Side-chain swaps in a minibinder against glyoxal reductase

The target is glyoxal reductase: MVVNETYTLINGVKIPKLGLGTWMIDNEAVVQVVKDALDSGYRHIDTAEAYLNEEGVGRGLKESGVNRENVFVTTKLEGDIKNYEEAVKAIEKSLELLNVDYIDLMIIHSPQPWANFRDGNHYFEGNLEAWRALEEAYEAGKLRAIGVSNFEQVDLENLITNGTVKPMVNQVLAHITNVPTDVIEYCQSQDIIVEAYSPIAHGAILDHAVVKEMAEKYKASPAQLSIRYVLQLGTVALPKTTNKDHMKSNADIDFTISEEDMNTLNELPLIETYGDDQVMPVFSSQYNKK

The starting minibinder is: SRRRVFKELYKELMELIEKAKSAEEVFEVMEDFLEEQKDTLDEDEYKMLKLIVDMLLFLARRYKDVEDIKKVARRFGAIHFDYGYYDDDYN

The predicted pose of the binder on its target:
Amino acid sequence: MVVNETYTLINGVKIPKLGLGTWMIDNEAVVQVVKDALDSGYRHIDTAEAYLNEEGVGRGLKESGVNRENVFVTTKLEGDIKNYEEAVKAIEKSLELLNVDYIDLMIIHSPQPWANFRDGNHYFEGNLEAWRALEEAYEAGKLRAIGVSNFEQVDLENLITNGTVKPMVNQVLAHITNVPTDVIEYCQSQDIIVEAYSPIAHGAILDHAVVKEMAEKYKASPAQLSIRYVLQLGTVALPKTTNKDHMKSNADIDFTISEEDMNTLNELPLIETYGDDQVMPVFSSQYNKK
Amino acid sequence: SRRRVFKELYKELMELIEKAKSAEEVFEVMEDFLEEQKDTLDEDEYKMLKLIVDMLLFLARRYKDVEDIKKVARRFGAIHFDYGYYDDDYN
Repeated sequence: MVVNETYTLINGVKIPKLGLGTWMIDNEAVVQVVKDALDSGYRHIDTAEAYLNEEGVGRGLKESGVNRENVFVTTKLEGDIKNYEEAVKAIEKSLELLNVDYIDLMIIHSPQPWANFRDGNHYFEGNLEAWRALEEAYEAGKLRAIGVSNFEQVDLENLITNGTVKPMVNQVLAHITNVPTDVIEYCQSQDIIVEAYSPIAHGAILDHAVVKEMAEKYKASPAQLSIRYVLQLGTVALPKTTNKDHMKSNADIDFTISEEDMNTLNELPLIETYGDDQVMPVFSSQYNKK
Repeated sequence: SRRRVFKELYKELMELIEKAKSAEEVFEVMEDFLEEQKDTLDEDEYKMLKLIVDMLLFLARRYKDVEDIKKVARRFGAIHFDYGYYDDDYN
């Protein structure tokens, strides 16, 4: 059962391969969503400071009756925080809102402030300040693992070279037709676990003729194929849903895509974009290198 | 679909944000827009719009330059609406 499968982070911590994303789930609704996910066998919950639902996630964890030590909880330091003092306060706020003694994984949400995301400025010093706050919380036992999100190789190298704790995770956009192959390969070469957000992508992929035909070959839905696909890239998958039936079907993925079929999916061209100004930088074509 | 409704609502909001000349004006526009929709959306739709606006306010509140706030709002909108990502009812 995929919900029981884990990768091992560089410090020995186990991270479940399948987690529940909570983006766009309001603070009250997320309480029941977390309980439903844990009841369905999920043991990995992903939230963020910017989602405004950490308090609700914390209530869902407590109300579920599942032992805290058996649930992997991720939150994210808000991406605009690029100084040590703000980062320290934000970490404490996340612990308070989640109402936990420790968080399993905390990641820097963005390598740059969102207004400057991928504009050519790297914020290396600011990222080191935020990273120092995460390192101290990690060493104090408040965070069991620390990592980043949306980081490119140069941003990771800054932390690896100049920090004291190596990033353990990089969470990035990855799905059929849109895989940041160079970033994934670099991370894996450094023993950094990659997490794929939005692994089910969007309707154009779900309606894609090749994806639909291949999903039928494996007696699966396009959504199930998409989740299995990113798992076979060696990533954690973080699909989002509020629907209990989808929680179960997203986890019903014990089939294996053949190497030939993986190559077919890897070669699919990017589904049309509207240029850089209309595309968020996290979705830019620079991630579609083959 | 509800995603298409929120996409059109966010386009309307973005048009108002683009006209703003200060950070304070952007925040007023967001609050006024949310209040204007109170009577035209059902309860679940309004809660979702409120979440969208609250998340944007949370991200934008640290910026003093109105042009930076506009960049954040454009990028926020692209993630949520232009790609159609995260439709939990797609199955």

Every structure here is predicted, and every statement about binding is inferred from those structures rather than measured.

The first step is I79H, on the binder's fourth helix, where the isoleucine rests against the target's W23, M280 and F283. Carrying I79H, the modelled complex appears far less stable than the running best, here the starting design. The variant has no reliable placement on the target, so there are no new contacts to read. A polar imidazole probably suits this aromatic and methionine patch poorly. I79 stays.

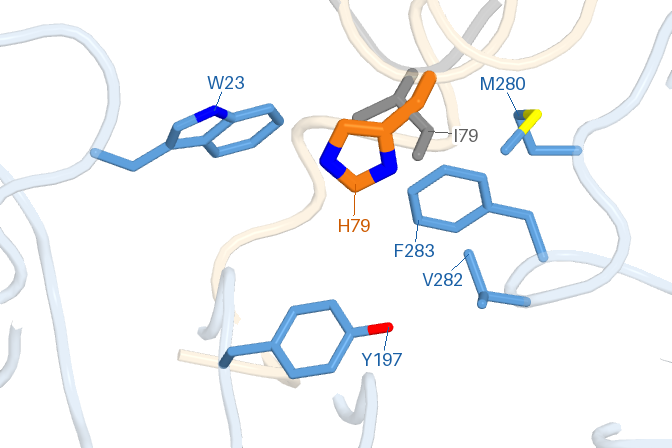
I79H laid onto the earlier design's pose, with the old side chain gray, the new one orange, and target residues including W23, M280 and F283 blue. Throughout, dashed lines are the polar contacts of just the one model drawn; only those that persist from model to model count as bonds in the text.

Next comes A23Q, on the binder's second helix, where the alanine has no consistent contact with the target. The variant is predicted to bind about on par with the running best. The glutamine finds no steady partner either, which likely explains the indifference. Elsewhere, binder R62 gains a salt bridge to target E78 and binder Y85 meets target M24, to no evident advantage. The swap is not kept.

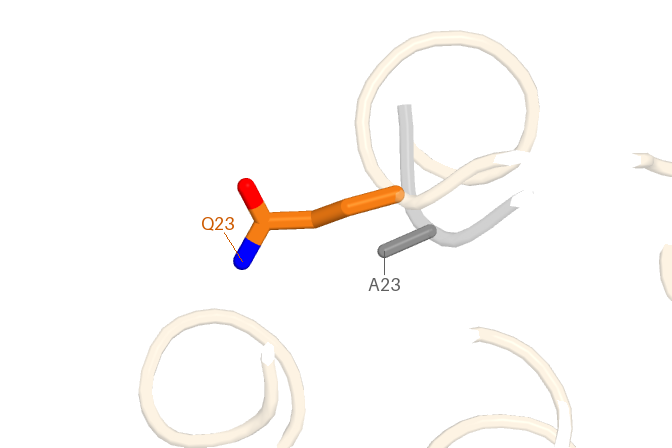
A23Q, with no target residue near enough to be drawn.

I52W puts a large indole on the binder's third helix, where the isoleucine lies against target M24. For predicted binding, the swap is roughly neutral. The tryptophan only grazes M24, and the binder shifts. Its F76 reaches target W114 and M280 and its R62 pairs with target E78, while its D68, I79 and Y83 let go of target A115, W23 and F283, respectively. The gains and losses may simply cancel, and I52 remains.

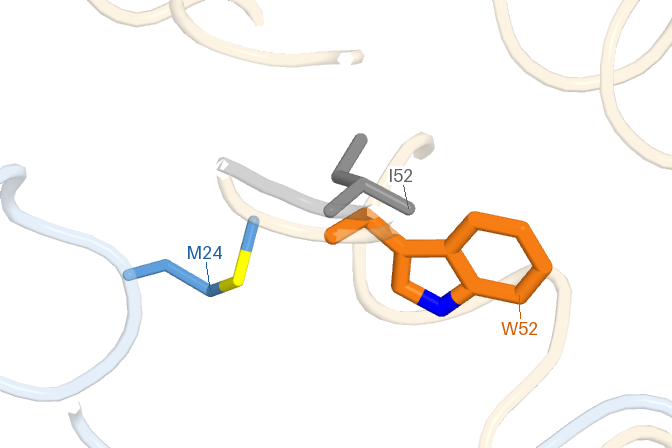
I52W beside target M24.

I79A returns to the binder isoleucine that touches target W23, M280 and F283, cutting it to a methyl group. When I79A is introduced into the running best, predicted binding declines sharply. No trustworthy pose emerges, and the swap is dropped. Since both alanine and histidine do badly, the position seems to need a side chain that is nonpolar and also large enough to fill the space.

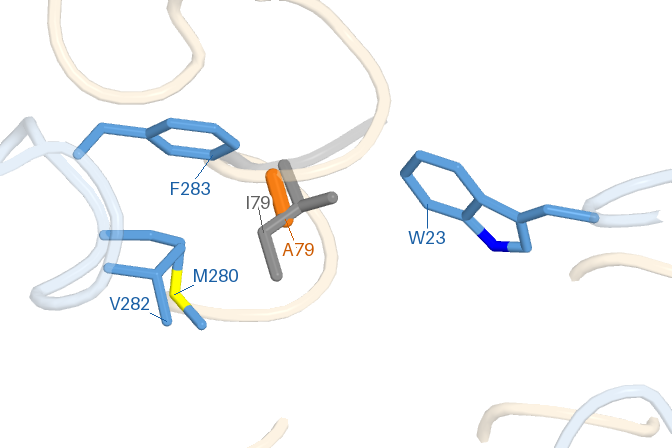
I79A overlaid on the earlier pose, among target W23, M280, V282 and F283.

On the third helix, F58L replaces a binder ring that sits against target E49, A50, L52 and E78. With leucine there, the predicted complex looks much less stable than the running best, and the binder's position becomes uncertain. Leucine is still hydrophobic, so what matters is probably the reach and broad, flat face of the phenylalanine. F58 is retained.

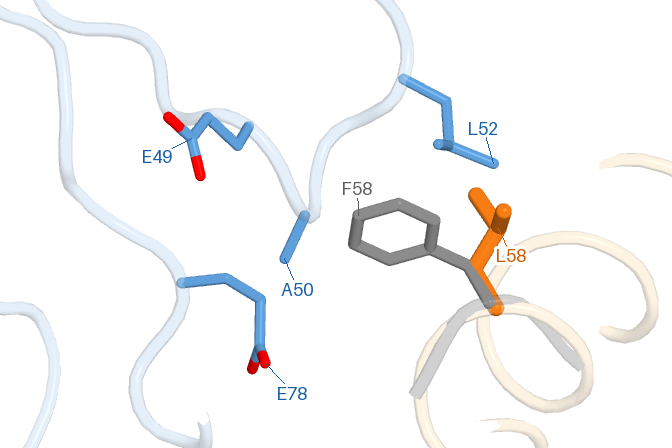
F58L overlaid on the earlier pose, with target E49, A50, L52 and E78.

A78I enlarges an alanine on the binder's fourth helix that touches target M280. This variant is expected to bind far more weakly than the running best. It cannot be placed with confidence, but a plausible reading is that the helix runs too close to the target here to admit a branched side chain. The alanine stays.

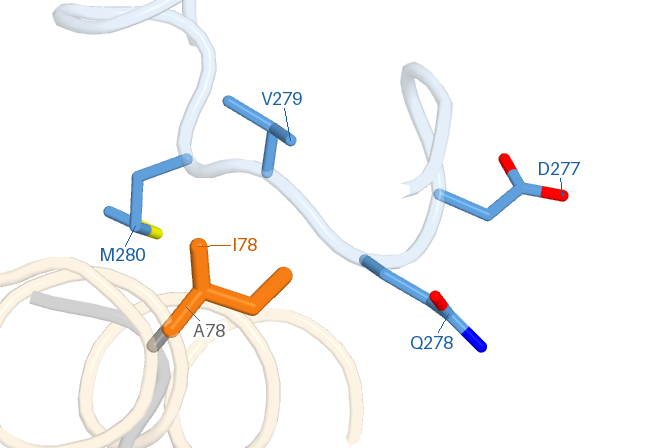
A78I overlaid on the earlier pose, next to target D277, Q278, V279 and M280.

A turn back along that helix, R75F removes a binder arginine that hydrogen bonds to the backbone of target W114 and A115 and leans on target P281. For predicted binding, R75F is beneficial, and the variant becomes the running best. The new ring lies against target W114 and F117. Binder R62 also picks up a salt bridge to target E78 and contact with I81, binder D82 meets target Q278, and binder L51 loses target I25. Burying a ring among aromatic neighbours probably pays better than hydrogen bonds that compete with water. The E78 bridge is unlikely to be the whole explanation, since it also appears in the neutral A23Q and I52W variants.

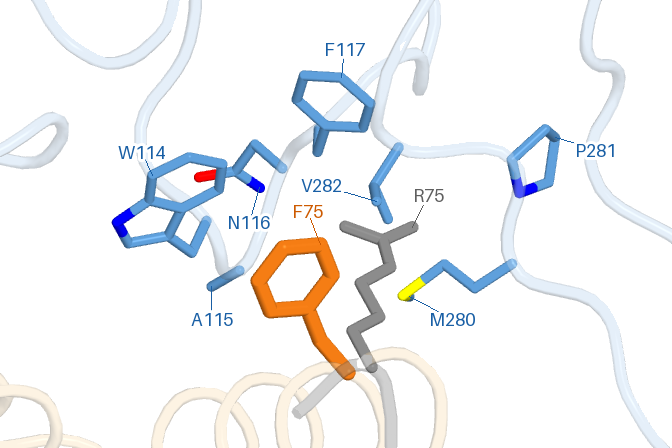
R75F with target residues including W114, A115, F117 and P281.

With F75 in place, H80Q changes a histidine on the binder's fourth helix that contacts target W23 and M24. When H80Q enters the running best, computed binding improves, and this swap is carried forward too. The glutamine touches the same residues, and the only other change is that binder D82 leaves target Q278, so the contacts do not explain the gain. A flexible amide may just settle there more easily than a rigid ring.

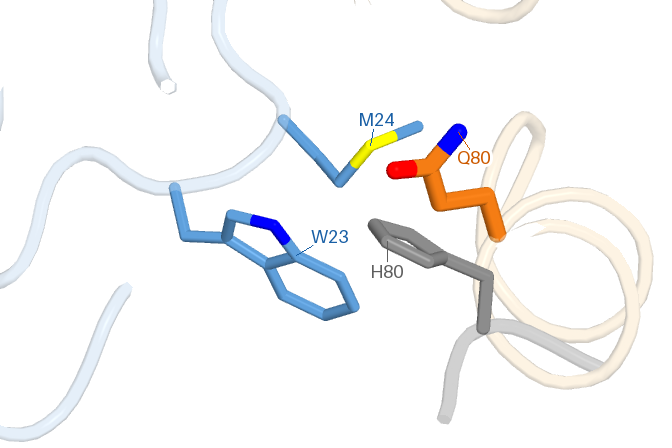
H80Q against target W23 and M24.

G84V adds a side chain in the loop after the binder's fourth helix, where the glycine only brushes target M24. Carrying G84V, the modelled complex appears about as stable as the running best. The valine does make fuller contact with M24, but perhaps that is offset by losing the backbone shapes open to glycine. The swap is left out.

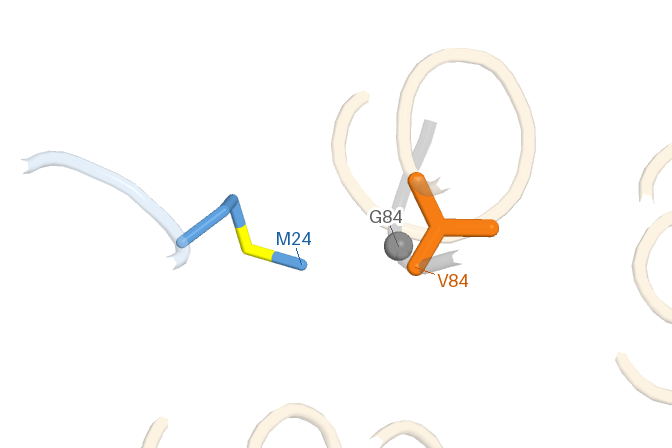
G84V near target M24.

M48Q alters a methionine on the binder's third helix that is likewise at the fringe of target M24. The prediction is for binding comparable to the running best. The glutamine remains just as marginal, and a new salt bridge from binder K47 to target D26 brings no clear benefit. So slight a contact presumably cares little about polarity. M48 stays.

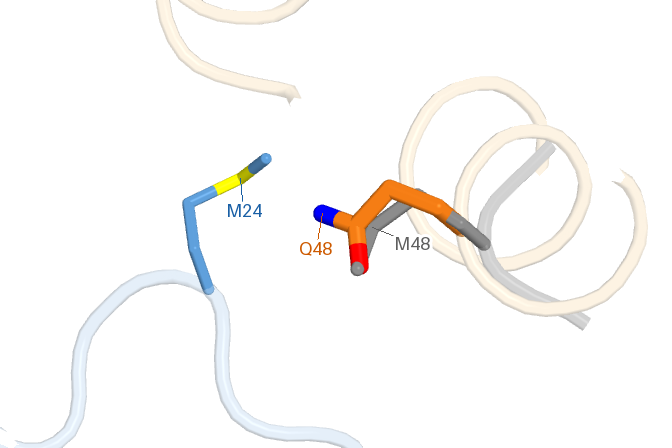
M48Q near target M24.

V72E places a charge on the binder's fourth helix, where the valine sits against target A115. For modelled binding, it is strongly detrimental. The glutamate hydrogen bonds to the A115 backbone, binder A78 gains target M280, and binder Y83 gains target Y274 and F283. However, binder R62 loses its bridge to target E78, and binder Y63 loses both its packing against target D80 and its hydrogen bond to the backbone of target W114. A carboxylate is probably costly to bury near this acidic region and may unsettle its neighbours. The valine is kept.

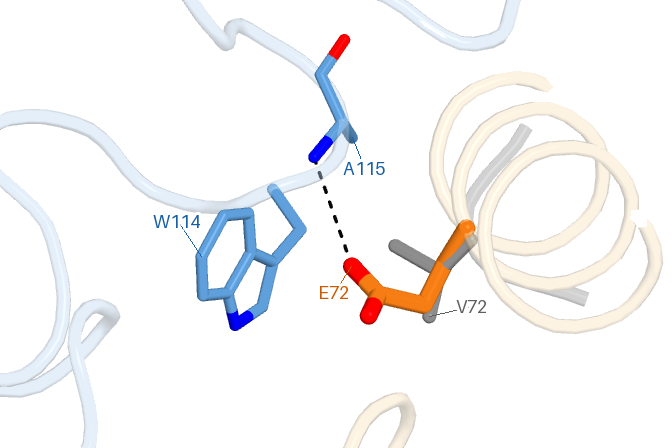
V72E with target W114 and A115.

A78K revisits the binder's alanine 78, which in the running best now touches target V279. Once the lysine is introduced, predicted binding falls steeply, no dependable arrangement of the complex is found, and the swap is discarded. Nonpolar isoleucine and charged lysine both fare badly here, which points to size as the likely shared problem.

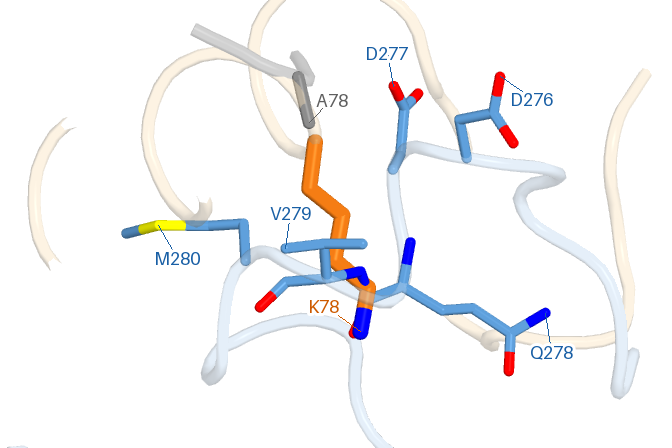
A78K overlaid on the earlier pose, along the target stretch from D276 to M280.

R62M takes the charge off a third-helix binder arginine that forms salt bridges with target E78 and E86 and rests on target D80 and I81. Carrying R62M, the computed complex appears far less stable than the running best, and its geometry is too uncertain to interpret. Methionine offers a long chain but cannot pair with carboxylates, so the positive, hydrogen-bonding tip is probably what this acidic patch needs. R62 remains.

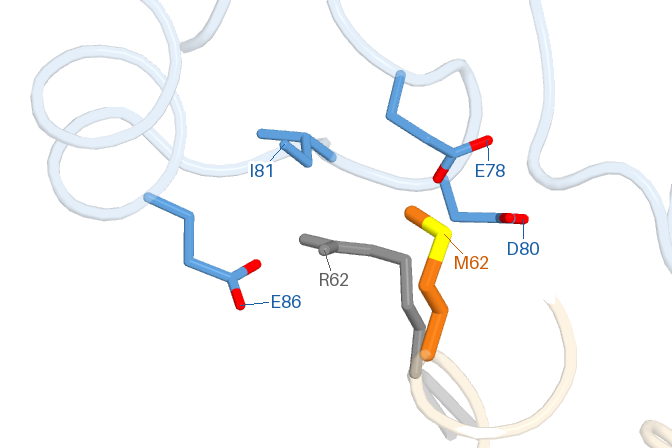
R62M overlaid on the earlier pose, with target E78, D80, I81 and E86.

R74Y replaces another binder arginine, on the fourth helix, which only skims target V279. The variant is expected to bind about as well as the running best. The tyrosine makes no lasting contact with the target, suggesting that this position, unlike 62, lies outside the working interface. The swap is not adopted.

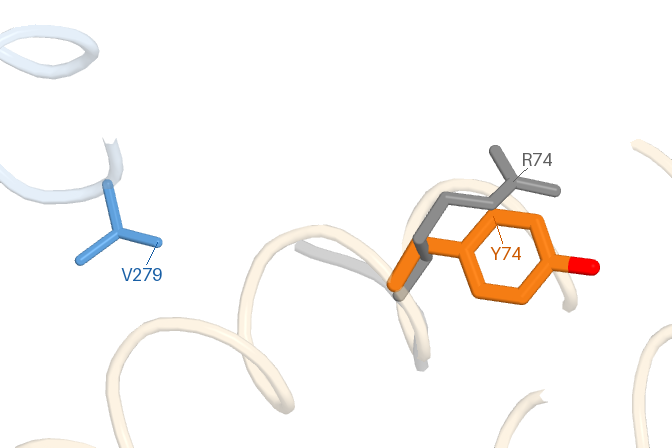
R74Y near target V279.

L59Y enlarges a leucine on the binder's third helix that touches target E78. For predicted binding, the swap is essentially neutral. The tyrosine spreads across target A50, E78 and W114, while binder R62 adds a salt bridge to target D80 and binder K71 hydrogen bonds to the backbone of target A115. The richer contacts do not account for the flat result, though burying the hydroxyl may carry a cost. L59 stays.

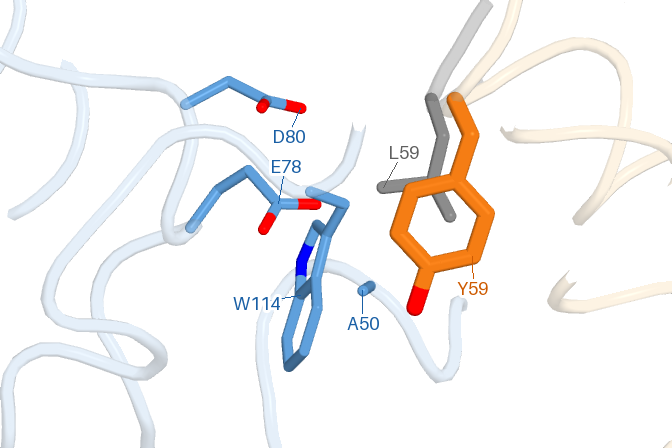
L59Y among target A50, E78, D80 and W114.

The best design overall is the start plus R75F and H80Q, predicted to bind better than the start through a confidently modelled interface: SRRRVFKELYKELMELIEKAKSAEEVFEVMEDFLEEQKDTLDEDEYKMLKLIVDMLLFLARRYKDVEDIKKVARFFGAIQFDYGYYDDDYN

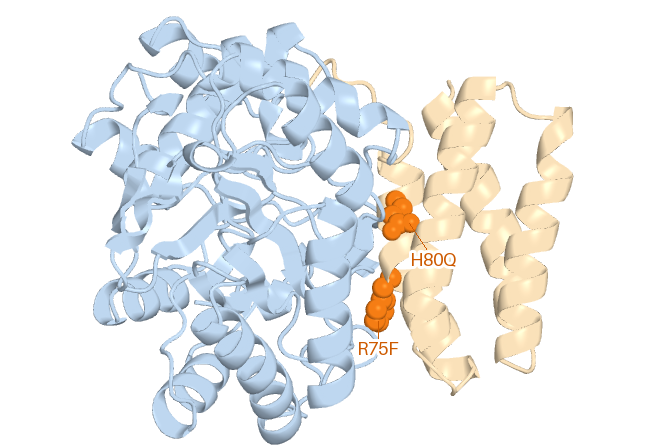
The whole final complex, with the target pale blue, the binder pale orange, and the side chains changed by R75F and H80Q as orange spheres.

The predictions favor a binder that grips this target with its third and fourth helices. On the third, they want an aromatic ring at 58 against target E49, A50, L52 and E78, and an arginine at 62 facing target E78 and E86. On the fourth, they want a compact nonpolar residue at 72 beside target A115, a very small one at 78, and a substantial hydrophobic one at 79 against target W23 and F283. They prefer phenylalanine to arginine at 75, where in the final model it meets target W114, V279 and P281, and glutamine to histidine at 80, beside target W23 and M24. Binder L51, M55, Y63, F76, D88 and Y90 are among the other contacts, but no swap tests them.

The things to avoid, by these predictions, are shrinking binder positions 58 or 79, making 79 polar, adding bulk at 78, putting an acid at 72 and removing the charge at 62. The swaps tried at 23, 48, 52, 59, 74 and 84 are tolerated without reward, even where they add contacts, so a busier interface is not by itself a reason to expect tighter binding.